# Mutating a nanobody against a CHAD domain protein

The target, a bacterial CHAD domain-containing protein: MTQSKVAGLLESLTRLIPGISGYQAKEKRRSADKAVREKAAGAVIRCRGRISRLITEMSRNGDLASLKSIGALERVAIRLERLEDELRHAAYGYTGFFDEAGVGQDELALLYEFDIELLSESEKLEGLVPDQQAGTTEGWLQSLSDTVGVVQRSFEDRKRVVERKDPG

The starting nanobody: EVQLVESGGGLVQPGGSLRLSCTASGMIFSYSFMGWYRQAPGNQRELAATISNHGFTNYADSVKGRFTISRDKNTVYLQMNSLKPEDTAVYYCHLPTISDDYGLQSYWGQGTQVTVSS

Computed backbone of the complex, before any changes:
Amino acid sequence: MTQSKVAGLLESLTRLIPGISGYQAKEKRRSADKAVREKAAGAVIRCRGRISRLITEMSRNGDLASLKSIGALERVAIRLERLEDELRHAAYGYTGFFDEAGVGQDELALLYEFDIELLSESEKLEGLVPDQQAGTTEGWLQSLSDTVGVVQRSFEDRKRVVERKDPG
Amino acid sequence: EVQLVESGGGLVQPGGSLRLSCTASGMIFSYSFMGWYRQAPGNQRELAATISNHGFTNYADSVKGRFTISRDKNTVYLQMNSLKPEDTAVYYCHLPTISDDYGLQSYWGQGTQVTVSS
């Protein structure tokens, strides 16, 4: 039995999405891609839910510090809403990837690495939002904003692997 | 052309440490991951560790807790602690790049031997 150099990466991805087929079989690529995007979108949705509940509680308090913090939280919520939409409705340019008979081992490895990063970082989002307001929002909100940025950049870079140039 | 220069391999006793480094030079375009693969005699080349340009790290199960990957611009480091005989392999630096003109191009170092033996 010959092991592919991507086998360890696929194992890591399978821990994040049990039962995922991967991308080697052409007919499975669309479903694997969708599974990754939907899993990431689910994590984003959970984070948005936590932020919405926190904003509601801060609005009831009505003090000046809470009101100033709500604006920053609303901006992050808007970024999360946009990110969720992009993940669910992926706007690929050229996407011959899904129909090509062969995909190189380096392309597979890179795509799996992006999948692992995208899913792992998106799963962190929910845990960065506290259950209730605690002191200043600066520290945890910065961490949340940074992680949203990583998820956004990871997905954009991942799209470039999927959108590779048509072979001549 | 991109060139990868590796260093830091050698012979070490079990329990010892080594630090590998790899510097990418030449026309370096946008890239997302850089890392180390290893190949023991009779085996296929396999992942040891990778680091993304955002700082996300991924490790093979066999090296977790013992190896630490880090990067500084175009140089990646692999700190290998608590080395075992099973870590004996040629370690290859890997840099996949994506460009609009040439698509995905993957660069590999020439490899550096790590030998863990009494």

The nanobody rests on a largely helical site, where the target's hydrophobic Leu110, Phe114, Ile116 and Val150 lie among charged residues such as Asp106, Glu113, Glu117 and Arg153. All structures and outcomes here come from computation, not experiment.

Numbering is sequential along each chain. Mutated residues belong to the nanobody, and the partners they touch belong to the target. Each variant is built on, and compared with, the best design so far.

## Leu104Ile and Ser106Val

Q: In CDR3, Leu104 packs against the target's Asp106 and Glu107, while Ser106 hydrogen-bonds to Asp106. What do isoleucine and valine do here?

A: The pair is predicted to improve binding and is kept. Ile104 touches Glu107, Leu110 and Val161, while Val106 packs on Asp106 without the hydrogen bond. Added hydrophobic contact may explain the gain, though neither mutation is tested alone.

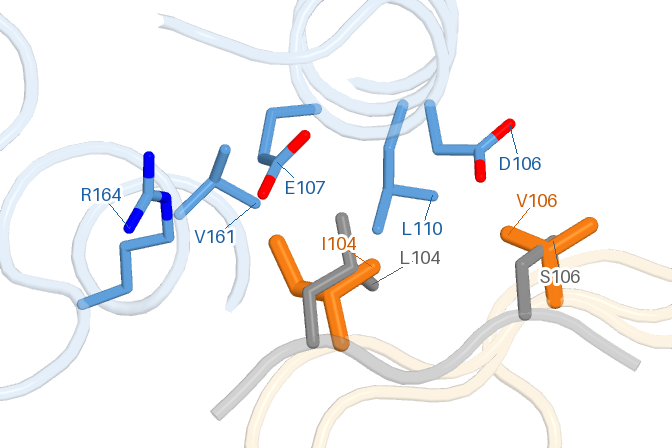
Leu104Ile and Ser106Val by the target's Asp106, Leu110 and Val161, with old side chains gray, new ones orange and target residues blue. Here and below, any dashes link polar atoms that lie close in one sampled model; the text counts only contacts that most of the models share.

## Ser52Leu and Phe56Tyr

Q: In CDR2, Ser52 hydrogen-bonds to Glu117, and Phe56 lies against Ile116, Glu117 and Ser120. How do leucine and tyrosine compare?

A: They are predicted to impair binding severely, leaving no reliable model of the complex. Leucine cannot make serine's hydrogen bond, a possible cause.

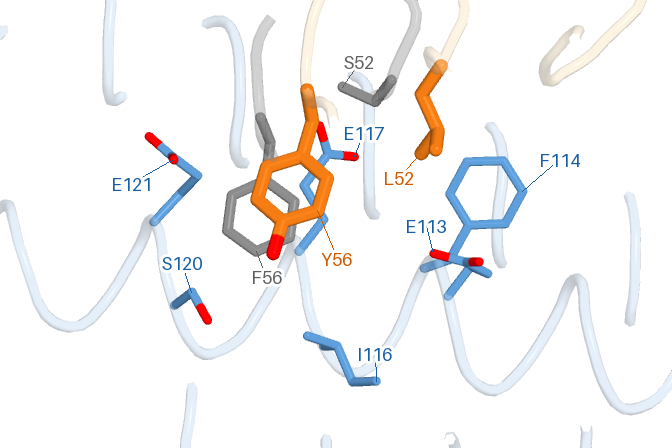
Ser52Leu and Phe56Tyr near the target's Ile116, Glu117 and Ser120.

## Ser52Tyr, His54Tyr and His94Ser

Q: Ser52 and His54 both hydrogen-bond to Glu117, and His54 also touches Val150 and Arg153. CDR3's His94 bonds to Lys5. What follows from two tyrosines and a serine?

A: Predicted binding suffers greatly. Tyr52 bonds to Glu113 and Tyr54 to Arg153, while Ser94 has no stable partner. Losing the bonds to Glu117 and Lys5 may outweigh the new ones.

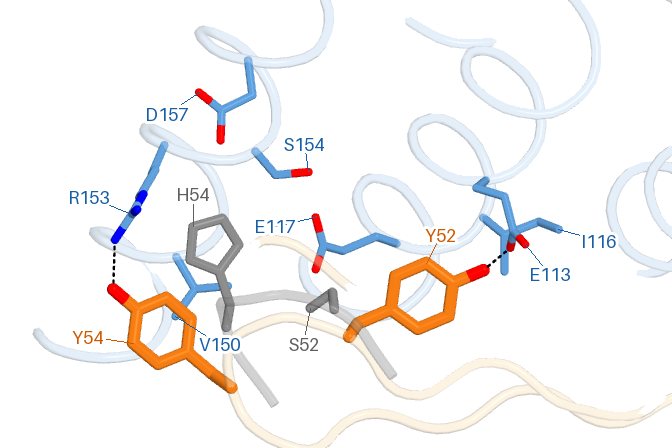
Ser52Tyr and His54Tyr with the target's Glu113, Glu117 and Arg153.

## Ser52Phe

Q: What if Ser52, with its bond to Glu117, alone becomes phenylalanine?

A: This is predicted to impair binding. The ring packs against Glu113, Phe114 and Glu117, but apparently does not make up for a small hydroxyl that pairs with the carboxylate.

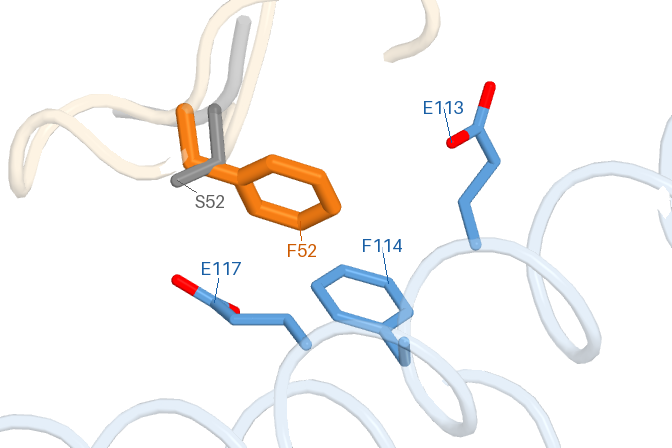
Ser52Phe beside the target's Glu113, Phe114 and Glu117.

## Phe33His, Phe56Trp and Pro96Phe

Q: CDR1's Phe33 rests on Leu110, Glu113 and Phe114, Phe56 on Ile116, Glu117 and Ser120, and CDR3's Pro96 on Leu110. What comes of exchanging all three rings?

A: The variant is predicted to impair binding sharply, and its placement is uncertain. No single mutation can be blamed.

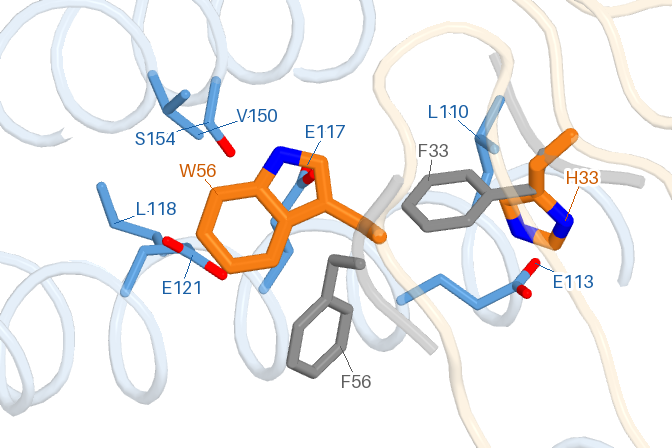
Phe33His and Phe56Trp, laid onto the earlier design's pose, near the target's Leu110, Glu117 and Val150.

## Phe33Leu, Asn58Gly and Thr97Ile

Q: Phe33 covers Leu110, Glu113 and Phe114. CDR2's Asn58 only grazes Leu9, Ser12 and Ile116, and CDR3's Thr97 brushes Leu110. How does this trio fare?

A: Modelled binding is far poorer, with no dependable pose. Phe33 has the most contact to lose, making its replacement a suspect.

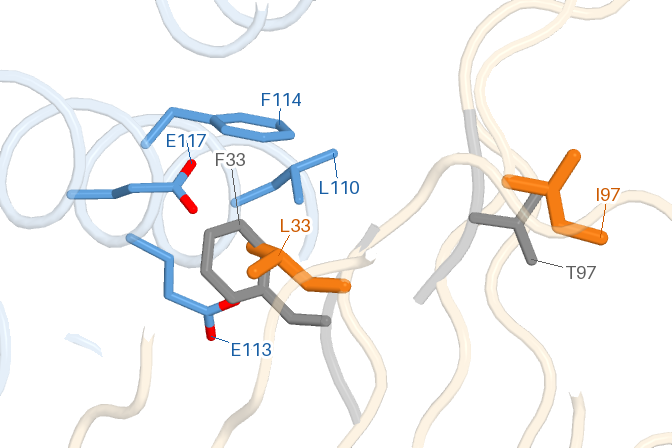
Phe33Leu and Thr97Ile near the target's Leu110 and Phe114.

## Phe33Ile

Q: With nothing else changed, how does isoleucine compare with Phe33 against Leu110, Glu113 and Phe114?

A: It is predicted to impair binding heavily, and no convincing complex emerges. Hydrophobicity alone seems insufficient, so the broad, flat ring probably matters.

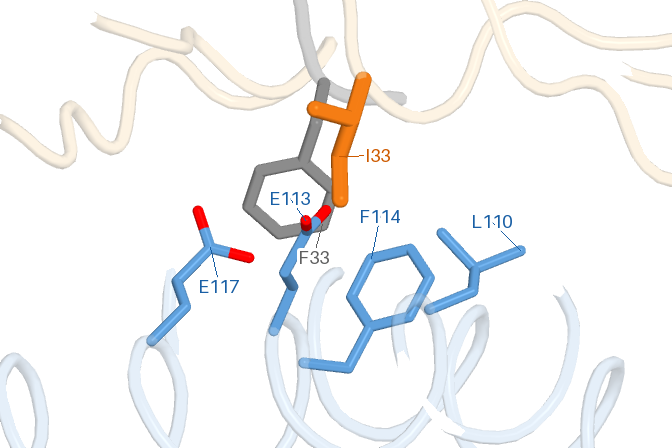
Phe33Ile by the target's Leu110, Glu113 and Phe114.

## Phe56Arg

Q: Phe56 spans Ile116, Glu117 and Ser120. What does arginine do on this partly acidic surface?

A: The swap is expected to impair binding. Arg56 hydrogen-bonds to Ser120 but leaves Ile116 and forms no salt bridge with Glu117. The ring's packing is likely worth more.

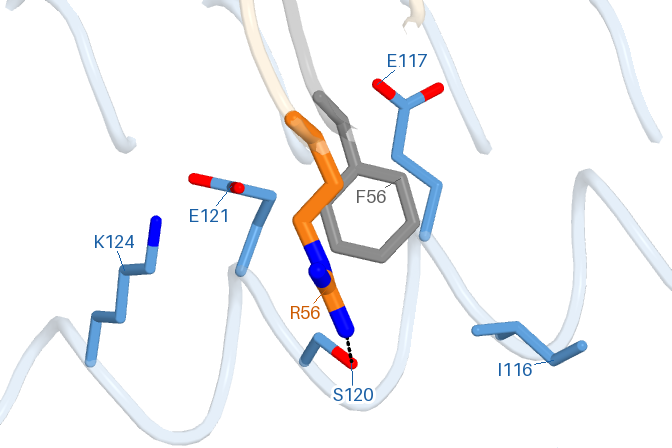
Phe56Arg near the target's Ile116, Glu117 and Ser120.

## Phe33Val

Q: What happens when valine takes Phe33's place over Leu110, Glu113 and Phe114?

A: Predicted binding falls steeply, and the pose is unresolved. Like isoleucine, valine presumably covers too little of this patch.

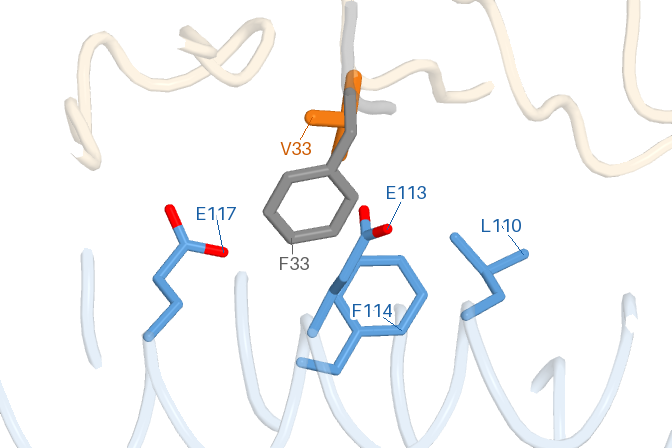
Phe33Val with the target's Leu110, Glu113 and Phe114.

## His54Asn, Asn58Gln and Val106Glu

Q: His54 contacts Glu117, Val150 and Arg153, Asn58 skims Leu9, Ser12 and Ile116, and Val106 packs on the target's Asp106. What do two amides and an acid bring?

A: Together they are predicted to impair binding greatly, with no trustworthy pose. Repulsion between the new Glu106 and the target's Asp106 is one possibility.

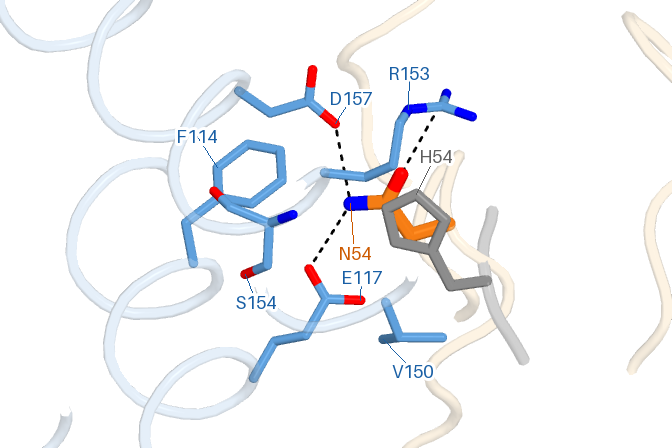
His54Asn near the target's Glu117, Val150 and Arg153.

## His54Asn

Q: His54 bonds to Glu117 and packs on Val150 and Arg153. How does asparagine fare by itself?

A: It is predicted to improve binding and is carried forward. Asn54 keeps Val150 and hydrogen-bonds to both Glu117 and Arg153, probably because an amide can donate and accept at once. The nanobody's Thr50 also gains a bond to Glu113. The previous loss therefore seems to involve the other mutations.

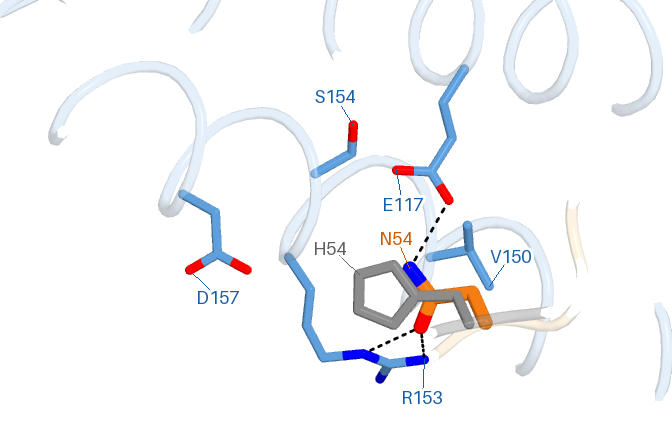
His54Asn among the target's Glu117, Val150 and Arg153.

## Phe33Lys, Pro96Asp and Ser99Thr

Q: Phe33 now touches Leu110, Glu113, Phe114 and Glu117. Pro96 meets Leu110, and CDR3's Ser99 grazes Arg160. What is the effect of lysine, aspartate and threonine?

A: The prediction is much weaker binding, without a settled pose. Charges replacing the nonpolar cover over Leu110 may be responsible.

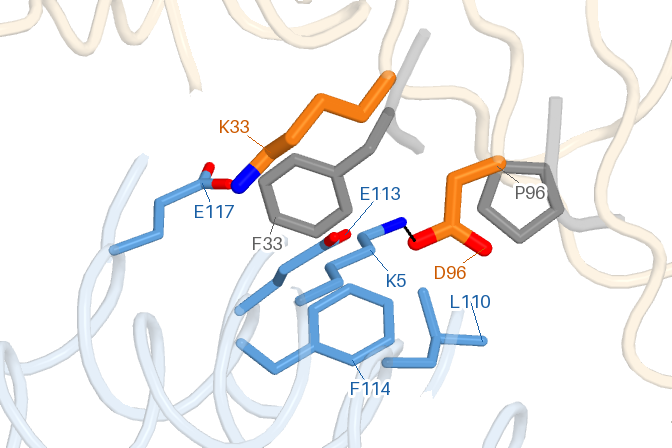
Phe33Lys and Pro96Asp near the target's Lys5, Leu110 and Glu113.

## Asn53Arg, His94Asp and Pro96His

Q: CDR2's Asn53 has no steady partner, His94 now only brushes Lys5 and Glu113, and Pro96 packs on Leu110. What do arginine, aspartate and histidine do?

A: They are predicted to improve binding, and all are kept. Arg53 forms a salt bridge with Asp157, and Asp94 with Lys5. His96 hydrogen-bonds to Lys5, Glu113 and the backbone of Asp106, while packing on Asp106, Ala109 and Leu110. The nanobody's Asn58 also engages Ser12 and Ile116. Matching the target's polar groups while still covering Leu110 plausibly helps, but the credit cannot be divided.

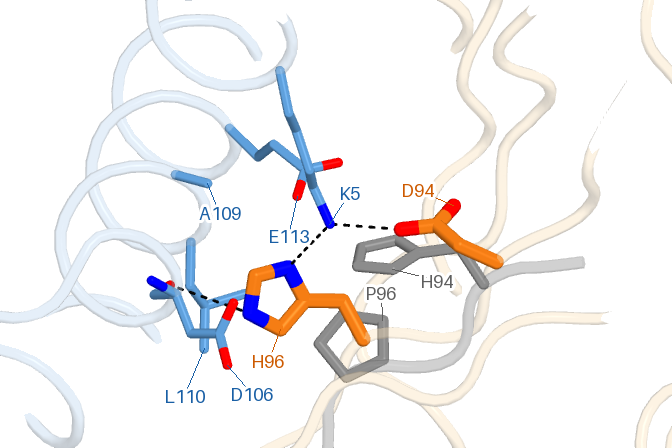
His94Asp and Pro96His with the target's Lys5, Asp106, Leu110 and Glu113.

## Asn58Leu

Q: Asn58 bonds to Ser12 and packs on Ile116. How does leucine compare?

A: Predicted binding is essentially unchanged, so asparagine stays. Leu58 keeps Ile116 and loses Ser12, suggesting that this hydrogen bond is dispensable.

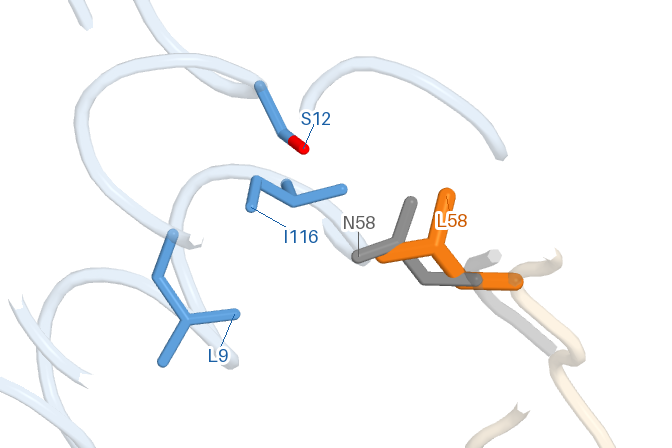
Asn58Leu near the target's Leu9, Ser12 and Ile116.

## Ile104Asn

Q: Ile104 now lies against Asp106, Glu107 and Leu110. What does an amide do here?

A: It is predicted to impair binding. Asn104 bonds to Glu107 and still touches Leu110, but leaves Asp106, and the nanobody's Ile98 loses Val161. This corner likely prefers a nonpolar side chain.

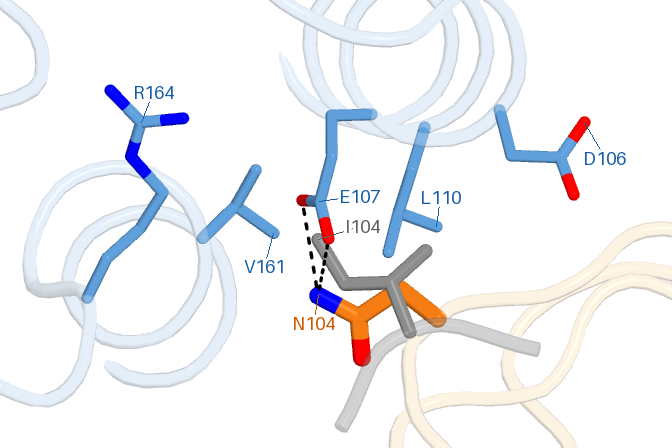
Ile104Asn beside the target's Asp106, Glu107, Leu110 and Val161.

## Phe33Arg, Thr50Val and Tyr102Arg

Q: Phe33 packs on Leu110, Glu113 and Phe114. CDR2's Thr50 lightly touches Glu113, and CDR3's Tyr102 grazes Arg164. How do two arginines and a valine fare?

A: A large loss of binding is predicted. Arg33 makes a salt bridge with Glu113 but gives up Leu110 and Phe114. Val50 remains marginal, and Arg102 finds no lasting partner. The missing ring is the likeliest cause, given the single mutations at position 33.

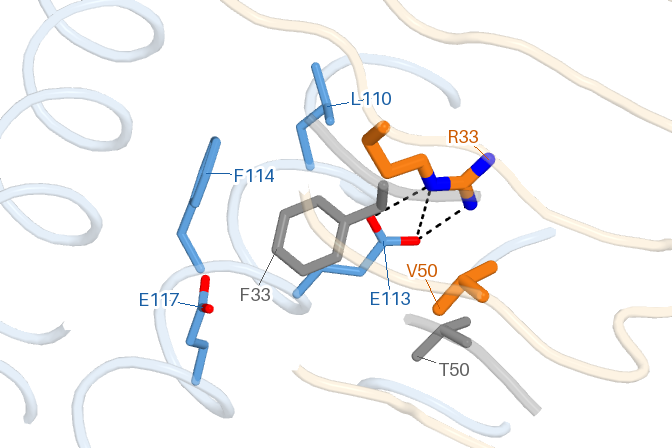
Phe33Arg and Thr50Val by the target's Leu110, Glu113 and Phe114.

## The resulting design

The best design overall carries Asn53Arg, His54Asn, His94Asp, Pro96His, Leu104Ile and Ser106Val. It is predicted to bind far better than the starting nanobody, with a confidently modelled interface.

Its sequence: EVQLVESGGGLVQPGGSLRLSCTASGMIFSYSFMGWYRQAPGNQRELAATISRNGFTNYADSVKGRFTISRDKNTVYLQMNSLKPEDTAVYYCDLHTISDDYGIQVYWGQGTQVTVSS

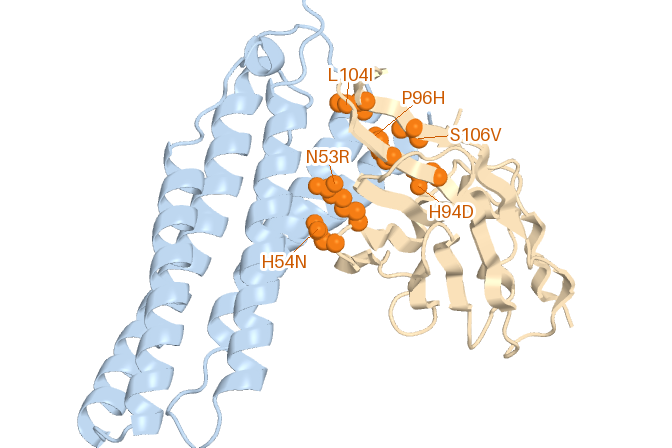
The final complex, with the target pale blue, the nanobody pale orange and side chains that differ from the start as orange spheres.

## What this target wants

The predictions favor phenylalanine at nanobody position 33, over the target's Leu110 and Phe114, and at 56, over Ile116. They favor compact hydrogen-bonding residues facing the target's Glu117: serine at 52 and asparagine at 54, which also reaches Arg153. Position 104 suits a hydrophobic side chain, while 58 accepts asparagine or leucine.

The nanobody's Arg53, Asp94 and His96 are favored as a group, meeting the target's Asp157, Lys5 and Glu113. Its Val106 is supported only alongside Ile104.

The predictions argue against replacing Phe33, adding bulk at 52, or trading nonpolar packing at 56 or 104 for a new hydrogen bond.